# Editing a minibinder against a Mesorhizobium DNA-binding domain-containing protein

The target is a DNA-binding domain-containing protein from Mesorhizobium.

Target sequence, possibly a single domain: MSESEIWMKNRSRQTPDPTIATEVPWADHLTAYDNKHLMMYLKLIDACADSASEEEMAQDILGIDTVKEPFRAREALRSHLERVRWFMNKGYKELFST

Starting binder: SPELQRIIKEIDKILNAPDFVENLGAYGMELIKYGKELKDMYENGPTPEVELALKKILLVLKIIQFAVRFDPEMEELRKALKEFFDSV

The predicted pose of the binder on its target:
């Protein structure tokens, strides 16, 4: 089992985080929300590379109970994956600024 | 902290990967140098600002690693790295 798999496995027990937004605060620059959740975006990128299911990502990374809140889980995941896509296409330039 | 130790270990793993260095050329070496400087700053005095910078560099490294694996057209990223390091 690779160290990346160990890292993901150790994070699978993440408790619900009420600070996770359903809609990512959006700007064409880094936001305070982004700076507080950089590790979450890292986990989402790793999960996508490992072909994790949407349920796994919402529950294990975003900390949203997919049974109790199925619509919020889907909406939040979509919003955060859109933000990850922005990082990959354009936003990485903002990560070099101090 | 245990989280920051894992971040540093992950940074080292990515920076030492043979195909990572080969794919980035000279600007990859500048990125490696920058990562080492941040690690040294952390070891000499971990602050919230250094911790944030380590997380940001790890995210950049993950984006590059993903692009190398799944999108061989990295020209825009190489241009961005060139612009950044040329501007300092």

All structures and binding outcomes here are computed predictions, not assay measurements.

## Round 1: p.Leu59Lys and p.Ala80Val

One would expect the variant with p.Leu59Lys and p.Ala80Val to bind far more weakly than the starting design. Binder Leu59, on helix 3, rests against target Tyr41, Leu42, Phe87 and Leu95, while binder Ala80, on helix 4, meets target Tyr92 and Lys93. The variant cannot be placed reliably. Burying a charge in that hydrophobic patch is a likely cause, though the bulkier valine may contribute. The starting design remains the current lead.

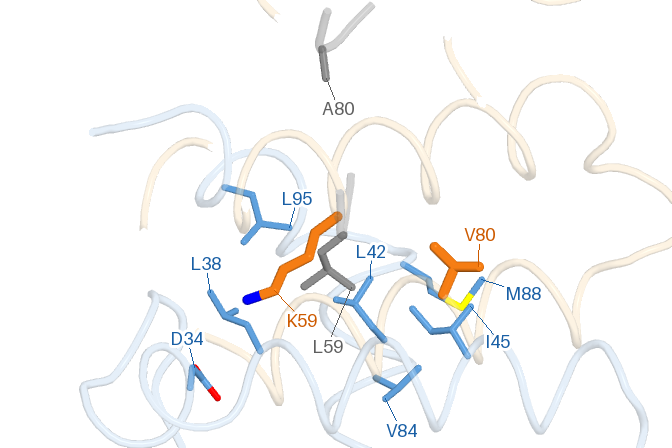
p.Leu59Lys and p.Ala80Val laid onto the earlier pose, with old side chains gray, new ones orange and target residues, including Leu42 and Leu95, blue. Dashes in these pictures mark polar contacts in a single prediction; some don't hold up in repeat predictions, and the text doesn't count them.

## Round 2: p.Leu52Glu

Introduced into the current lead, p.Leu52Glu produces a predicted loss in binding. Leucine at this helix 3 position lies against target Asn35, whereas glutamate only grazes target Asn35 and Leu38. A carboxylate may be poorly suited to this partly nonpolar spot. A new backbone hydrogen bond from binder Leu77 to target Tyr92 does not compensate, and the edit is dropped.

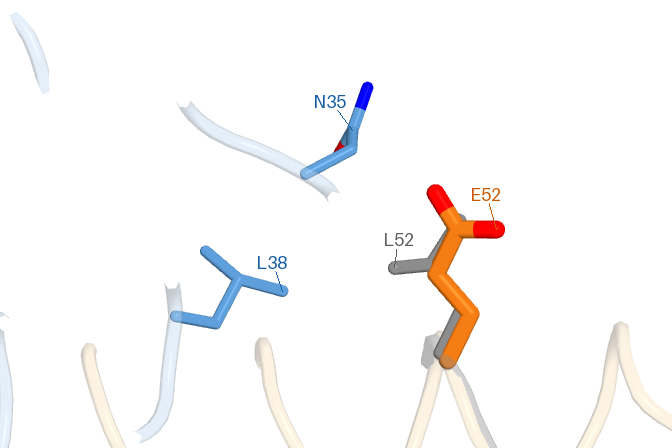
p.Leu52Glu beside target Asn35 and Leu38.

## Round 3: p.Glu75Ser

Basically, p.Glu75Ser pushes predicted binding upward. Neither glutamate nor serine at this helix 4 position makes lasting contact with the target, so the contacts do not explain the gain. The edit joins the current lead.

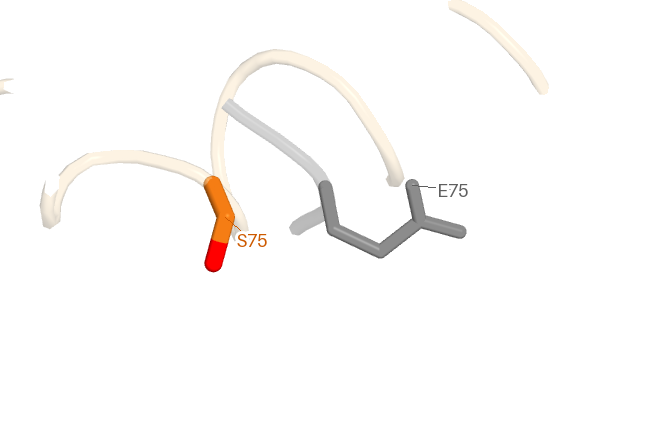
p.Glu75Ser, with no target residue near enough to draw.

## Round 4: p.Glu10Lys and p.Lys55Arg

For p.Glu10Lys with p.Lys55Arg, the computed verdict is stabilizing for binding. On binder helix 1, Glu10 brushes target Ser4 and Trp7, while its replacement has no regular partner. On helix 3, arginine keeps lysine's packing against target Leu38 and Met39. Binder Leu58 gains target Met39, and binder Leu59 loses target Phe87. Neither edit can be credited alone, and both are carried forward.

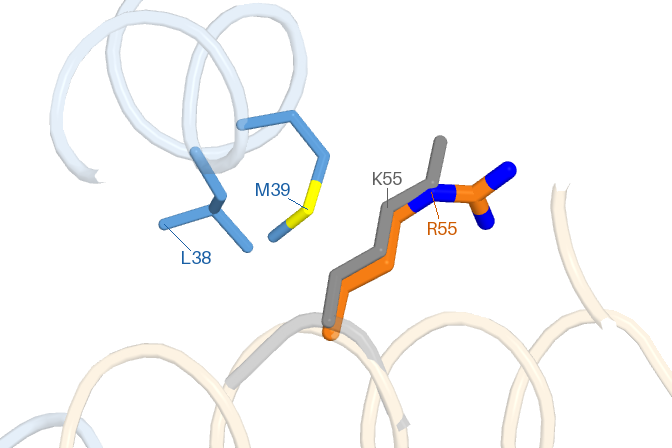
p.Lys55Arg beside target Leu38 and Met39.

## Round 5: p.Lys56Tyr and p.Lys62Trp

One would expect p.Lys56Tyr with p.Lys62Trp to make the current lead bind far more weakly. On binder helix 3, Lys56 leans on target Leu95. Binder Lys62 runs along target Leu42 and Ile45 and forms a salt bridge with target Asp46. With the aromatic replacements, no dependable binding arrangement emerges. Tryptophan cannot form that bridge, a plausible cause, although tyrosine may also fit poorly. Both edits are dropped.

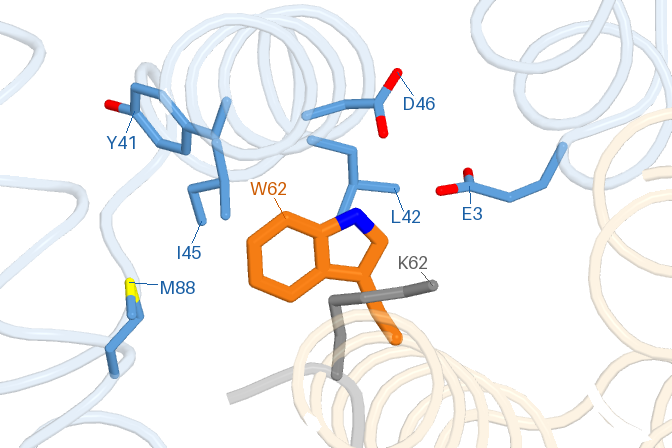
p.Lys62Trp among target residues including Leu42, Ile45 and Asp46.

## Round 6: p.Glu3Ala and p.Ala80Lys

Introduced into the current lead, p.Glu3Ala and p.Ala80Lys produce a loss in modelled binding. Binder position 3, on helix 1, gives up a faint contact with target Met39. Binder Lys80 keeps alanine's contact with target Tyr92 but trades target Lys93 for Asn89, hydrogen bonding to its backbone. Packing is also gained elsewhere, so the contacts offer no clear explanation, though repulsion from target Lys93 is possible. Neither edit is kept.

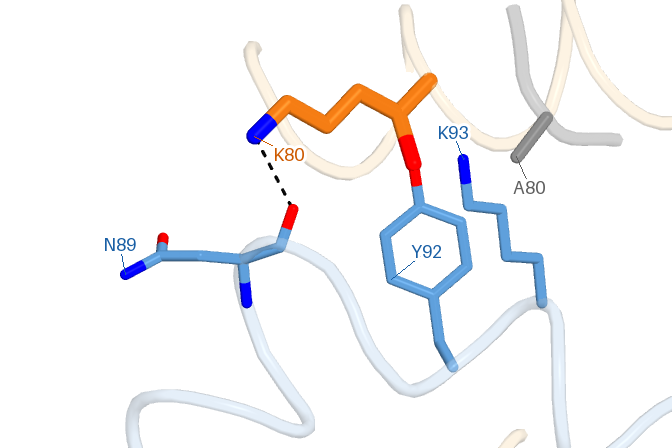
p.Ala80Lys with target Asn89, Tyr92 and Lys93.

## Round 7: p.Lys56Arg, p.Lys62Phe and p.Ile63Leu

Together, p.Lys56Arg, p.Lys62Phe and p.Ile63Leu push predicted binding sharply downward. The original helix 3 residues engage target Leu95, the area around target Asp46, and target Phe87 and Met88, respectively. The variant has no trustworthy placement. Losing the salt bridge is again a suspect, but the other edits alter side-chain shape and cannot be cleared. The current lead stands.

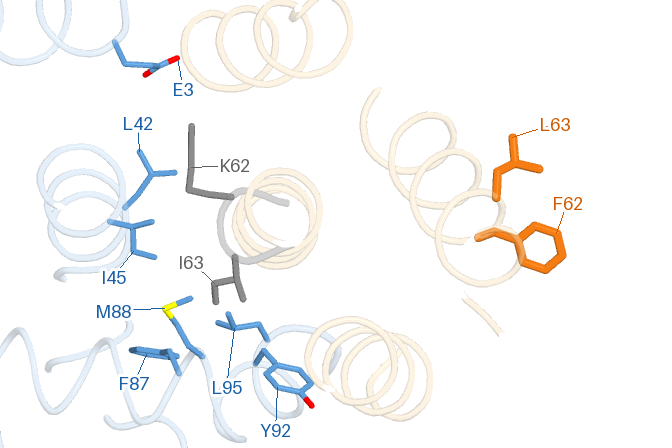
p.Ile63Leu and p.Lys62Phe laid onto the earlier pose, near target Leu42, Ile45, Phe87 and Met88.

## Round 8: p.Lys10Gln, p.Tyr34Glu and p.Leu59Gln

The predicted verdict on p.Lys10Gln, p.Tyr34Glu and p.Leu59Gln is strongly destabilizing for binding. Binder position 10 stays out of contact, and position 34, on helix 2, loses its light touch on target Phe96 and Thr98. Binder Gln59 meets target Leu38 in place of Tyr41, Leu42 and Leu95, and the whole binder shifts. As in round 1, a polar residue at 59 seems unsuited to the hydrophobic patch, though neither round isolates it. All three edits are discarded.

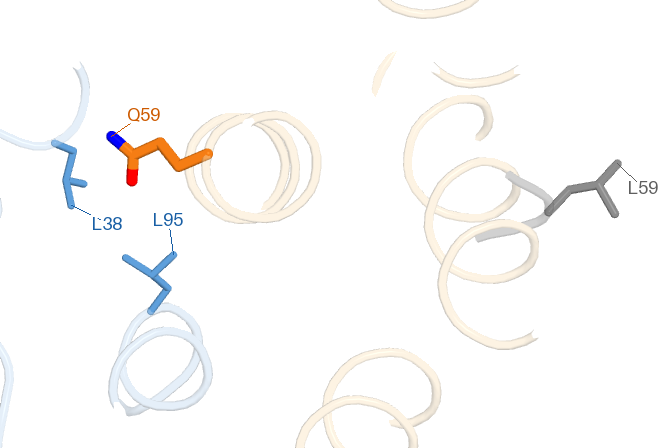
p.Leu59Gln near target Leu38 and Leu95, with the old binder laid onto the new pose.

## Round 9: p.Leu52Ile and p.Arg55Lys

One would expect the variant with p.Leu52Ile and p.Arg55Lys to bind more weakly than the current lead. Isoleucine branches closer to the backbone than leucine, and here only skims target Asn35 and Leu38. Binder Lys55 retains target Leu38 and Met39. Along binder helix 3, Leu58, Leu59 and Phe66 lose target Met39, Tyr41 and Ala49, respectively. This loosening may outweigh a new salt bridge between binder Glu76 and target Lys93. Neither edit is kept.

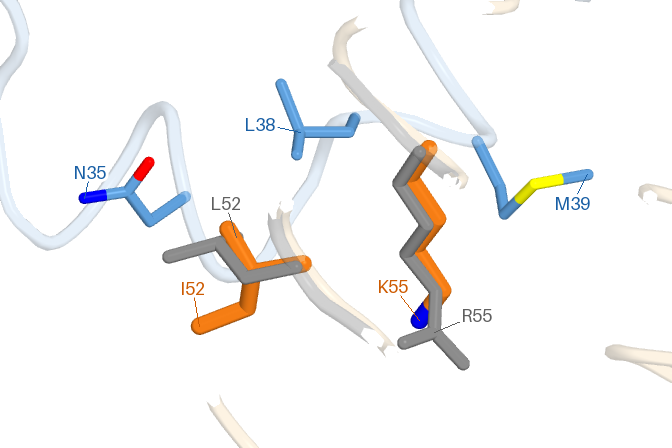
p.Arg55Lys and p.Leu52Ile with target Asn35, Leu38 and Met39.

## Round 10: p.Lys10Glu and p.Lys56Gln

Introduced into the current lead, p.Lys10Glu and p.Lys56Gln produce a large predicted loss in binding. Beforehand, binder Lys10 has no persistent contact and binder Lys56 lies against target Leu95; afterward, the complex is too uncertain to read. Earlier leads tolerate glutamate at 10, so suspicion falls mainly on position 56, where glutamine lacks lysine's charge and reach. Both edits are dropped.

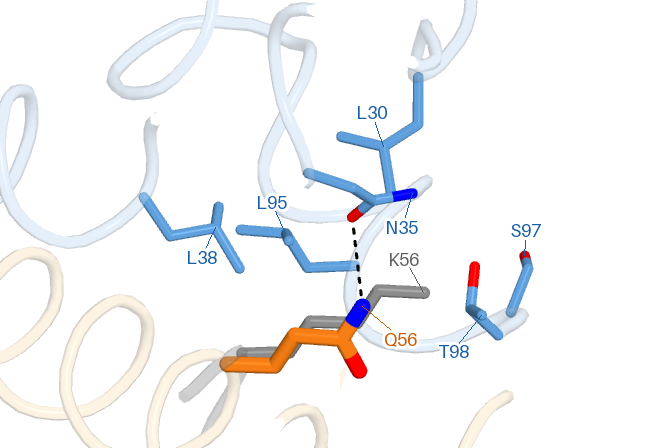
p.Lys56Gln among target residues including Asn35, Leu38 and Leu95.

## Round 11: p.Tyr42Phe and p.Arg55Met

Basically, p.Tyr42Phe and p.Arg55Met push computed binding far upward. Binder position 42, on helix 2, has no stable target contact with or without its hydroxyl. Binder Met55 covers target Leu38 and Met39 as arginine does, and an uncharged chain may suit these nonpolar partners.

Elsewhere, binder Tyr27 gains a hydrogen bond to target Tyr92 and packing against target Tyr92 and Lys93, while binder Ile7 and Leu58 lose contacts. The gain cannot be assigned to either edit, and both enter the current lead.

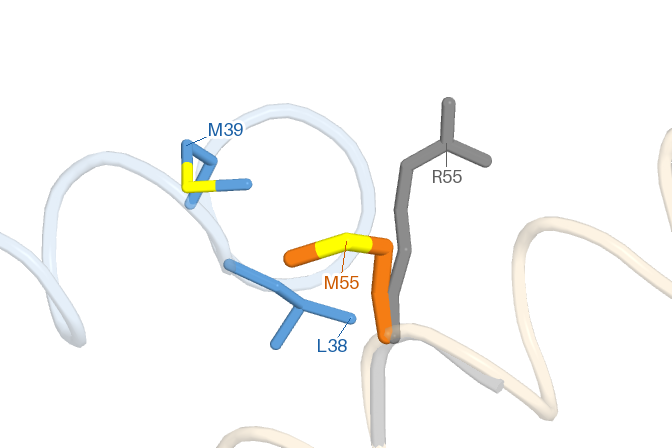
p.Arg55Met beside target Leu38 and Met39.

## Round 12: p.Asp12Asn, p.Val21Lys and p.Met55Lys

For p.Asp12Asn, p.Val21Lys and p.Met55Lys, the modelled verdict is stabilizing for binding. Previously unengaged binder positions now reach the target: Asn12 on helix 1 meets target Phe96, and Lys21 on helix 2 meets target Tyr92. Binder Lys55 keeps methionine's partners, target Leu38 and Met39.

The binder shifts, giving up its Tyr27 contacts while bringing its Ile8 and Ile11 onto target Phe96 and its Leu15 onto target Tyr92. Better coverage of these aromatic rings may explain the gain, and neutral asparagine may sit beside a ring more readily than aspartate. All three edits are carried forward.

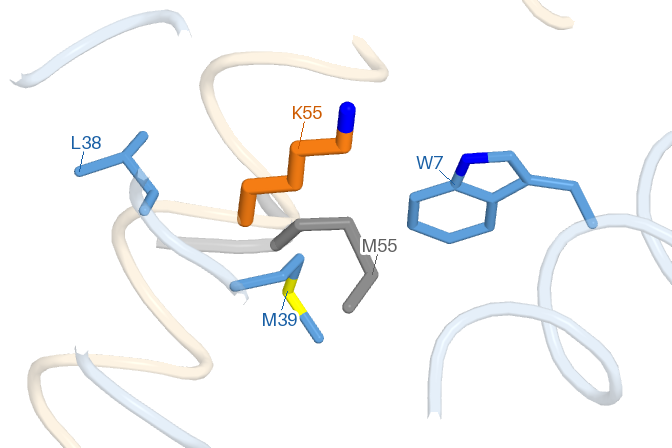
p.Met55Lys near target Trp7, Leu38 and Met39, with the old binder laid onto the new pose.

## Round 13: p.Leu15Tyr and p.Lys21Ser

One would expect the variant with p.Leu15Tyr and p.Lys21Ser to bind about as tightly as the current lead. On helix 1, tyrosine retains leucine's contacts with target Tyr92 and Phe96 and adds target Lys93, while the short serine lets go of target Tyr92. Binder Asn12 gains a hydrogen bond to the backbone of target Phe96. Gains and losses may cancel, and neither edit is adopted.

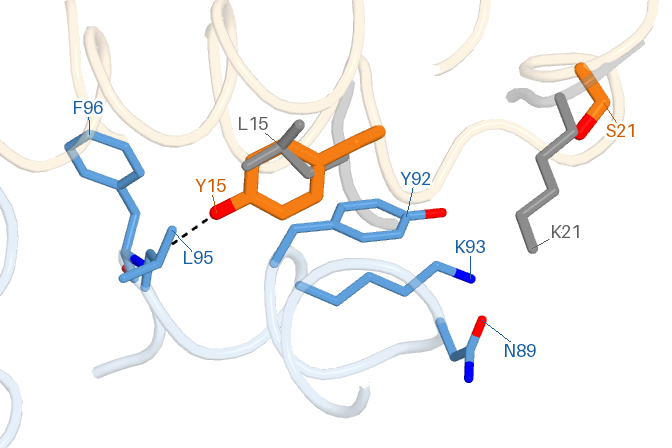
p.Leu15Tyr and p.Lys21Ser near target Tyr92, Lys93 and Phe96.

## Round 14: p.Ile11Ala and p.Lys62Arg

Introduced into the current lead, p.Ile11Ala and p.Lys62Arg produce essentially no net change in predicted binding. The smaller alanine on helix 1 still reaches target Phe96. Arginine preserves the packing against target Leu42 and Ile45 and the salt bridge to target Asp46, suggesting that either long, positive side chain serves here. The current lead is unchanged.

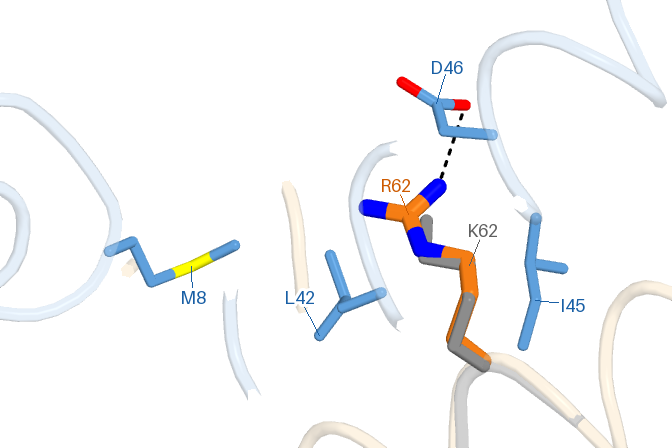
p.Lys62Arg with target Met8, Leu42, Ile45 and Asp46.

## Round 15: p.Leu52Arg and p.Val60Thr

Basically, p.Leu52Arg and p.Val60Thr push predicted binding neither up nor down. On helix 3, arginine exchanges packing against target Asn35 for glancing contact with target Asn35 and Leu38. Threonine, like valine, only brushes target Leu95 and Phe96. Close packing at binder position 52 thus appears dispensable in this design. Neither edit is retained.

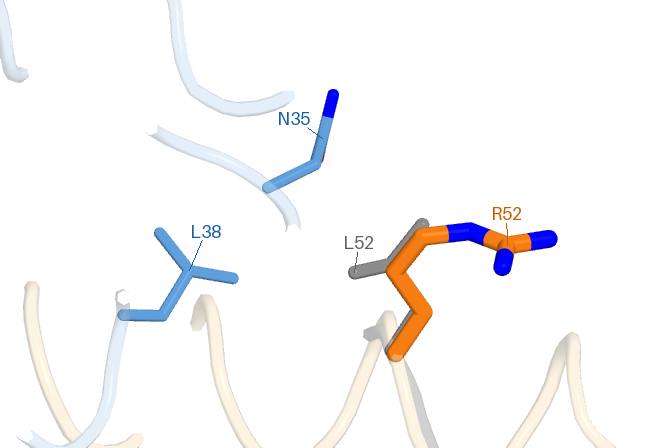
p.Leu52Arg beside target Asn35 and Leu38.

## Round 16: p.Ile8Val and p.Lys62Arg

The computed verdict on p.Ile8Val with p.Lys62Arg is roughly neutral for binding. Valine, a carbon smaller, maintains the helix 1 contact with target Phe96. Arginine again pairs with target Asp46 and lies along target Leu42 and Ile45. Binder Leu59 loses target Phe87 at no evident cost. The current lead stays.

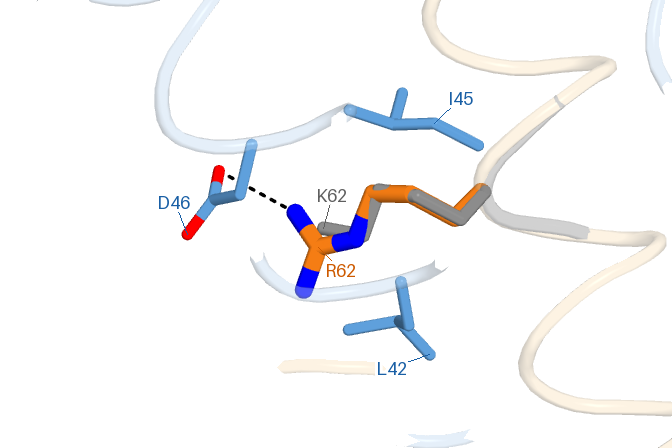
p.Lys62Arg with target Leu42, Ile45 and Asp46.

## Round 17: p.Leu59Phe and p.Phe66Tyr

One would expect p.Leu59Phe with p.Phe66Tyr to leave binding about as tight as in the current lead. Binder Phe59 keeps leucine's partners and adds target Leu38 and Ile45, so the patch apparently accepts a larger hydrophobic residue. Further along helix 3, tyrosine holds target Ile45, Ala49 and Met88 but loses Cys48. Binder Lys21 gains a hydrogen bond to the backbone of target Asn89. The added contacts bring no clear advantage, and neither edit is kept.

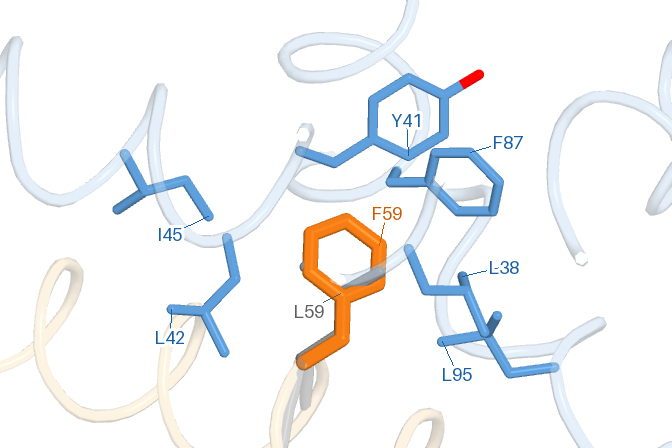
p.Leu59Phe among target Leu38, Tyr41, Leu42, Ile45, Phe87 and Leu95.

## Round 18: p.Phe42Val

Introduced into the current lead, p.Phe42Val produces no appreciable change in modelled binding. Neither side chain at this helix 2 position engages the target consistently, and the ring seems unnecessary. The edit is not adopted.

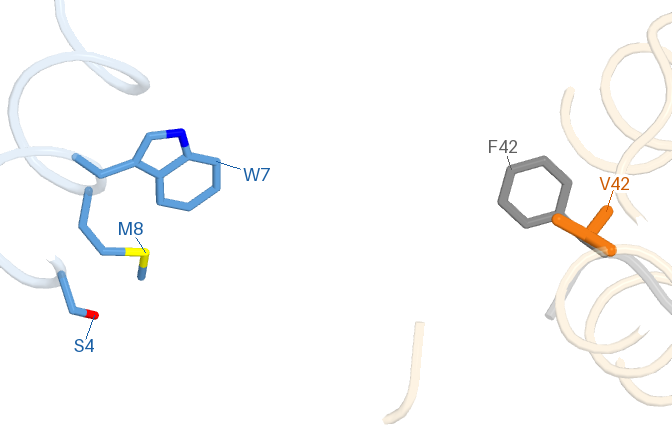
p.Phe42Val with target Ser4, Trp7 and Met8.

## The final design and what the target wants

The best design overall comes from round 12 and is predicted to bind far better than the start. It carries p.Glu10Lys, p.Asp12Asn, p.Val21Lys, p.Tyr42Phe and p.Glu75Ser, with position 55 back at lysine.

Final binder: SPELQRIIKKINKILNAPDFKENLGAYGMELIKYGKELKDMFENGPTPEVELALKKILLVLKIIQFAVRFDPEMSELRKALKEFFDSV

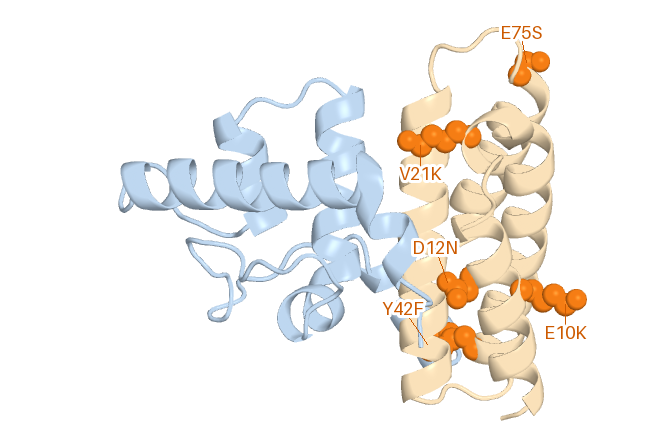
The whole final complex, with the target pale blue, the binder pale orange and side chains that differ from the start as orange spheres.

The predictions favor a binder that lays a largely hydrophobic face of helix 3 across the target's helices. Binder position 59 takes leucine or phenylalanine against target Tyr41, Leu42, Phe87 and Leu95. Binder Ile63 and an aromatic residue at 66 extend that face over target Met88. Binder position 62 favors lysine or arginine opposite target Asp46, and position 55 accepts the long chains of lysine, arginine or methionine over target Leu38 and Met39.

Binder Lys56 is best retained. In the final complex it lies against target Leu38, Leu95 and Phe96 and hydrogen bonds to the backbone of target Leu95. The predictions also favor covering target Tyr92 and Phe96, using binder Ile8, Ile11, Asn12, Leu15, Phe20 and Lys21, with smaller nonpolar residues tolerated at 8 or 11.

They disfavor glutamate at binder position 52. They also argue against polar or charged residues at 59, aromatics at 62, any tested replacement at 56 and possibly larger residues at 80, although these cautions rest on edits made in combination.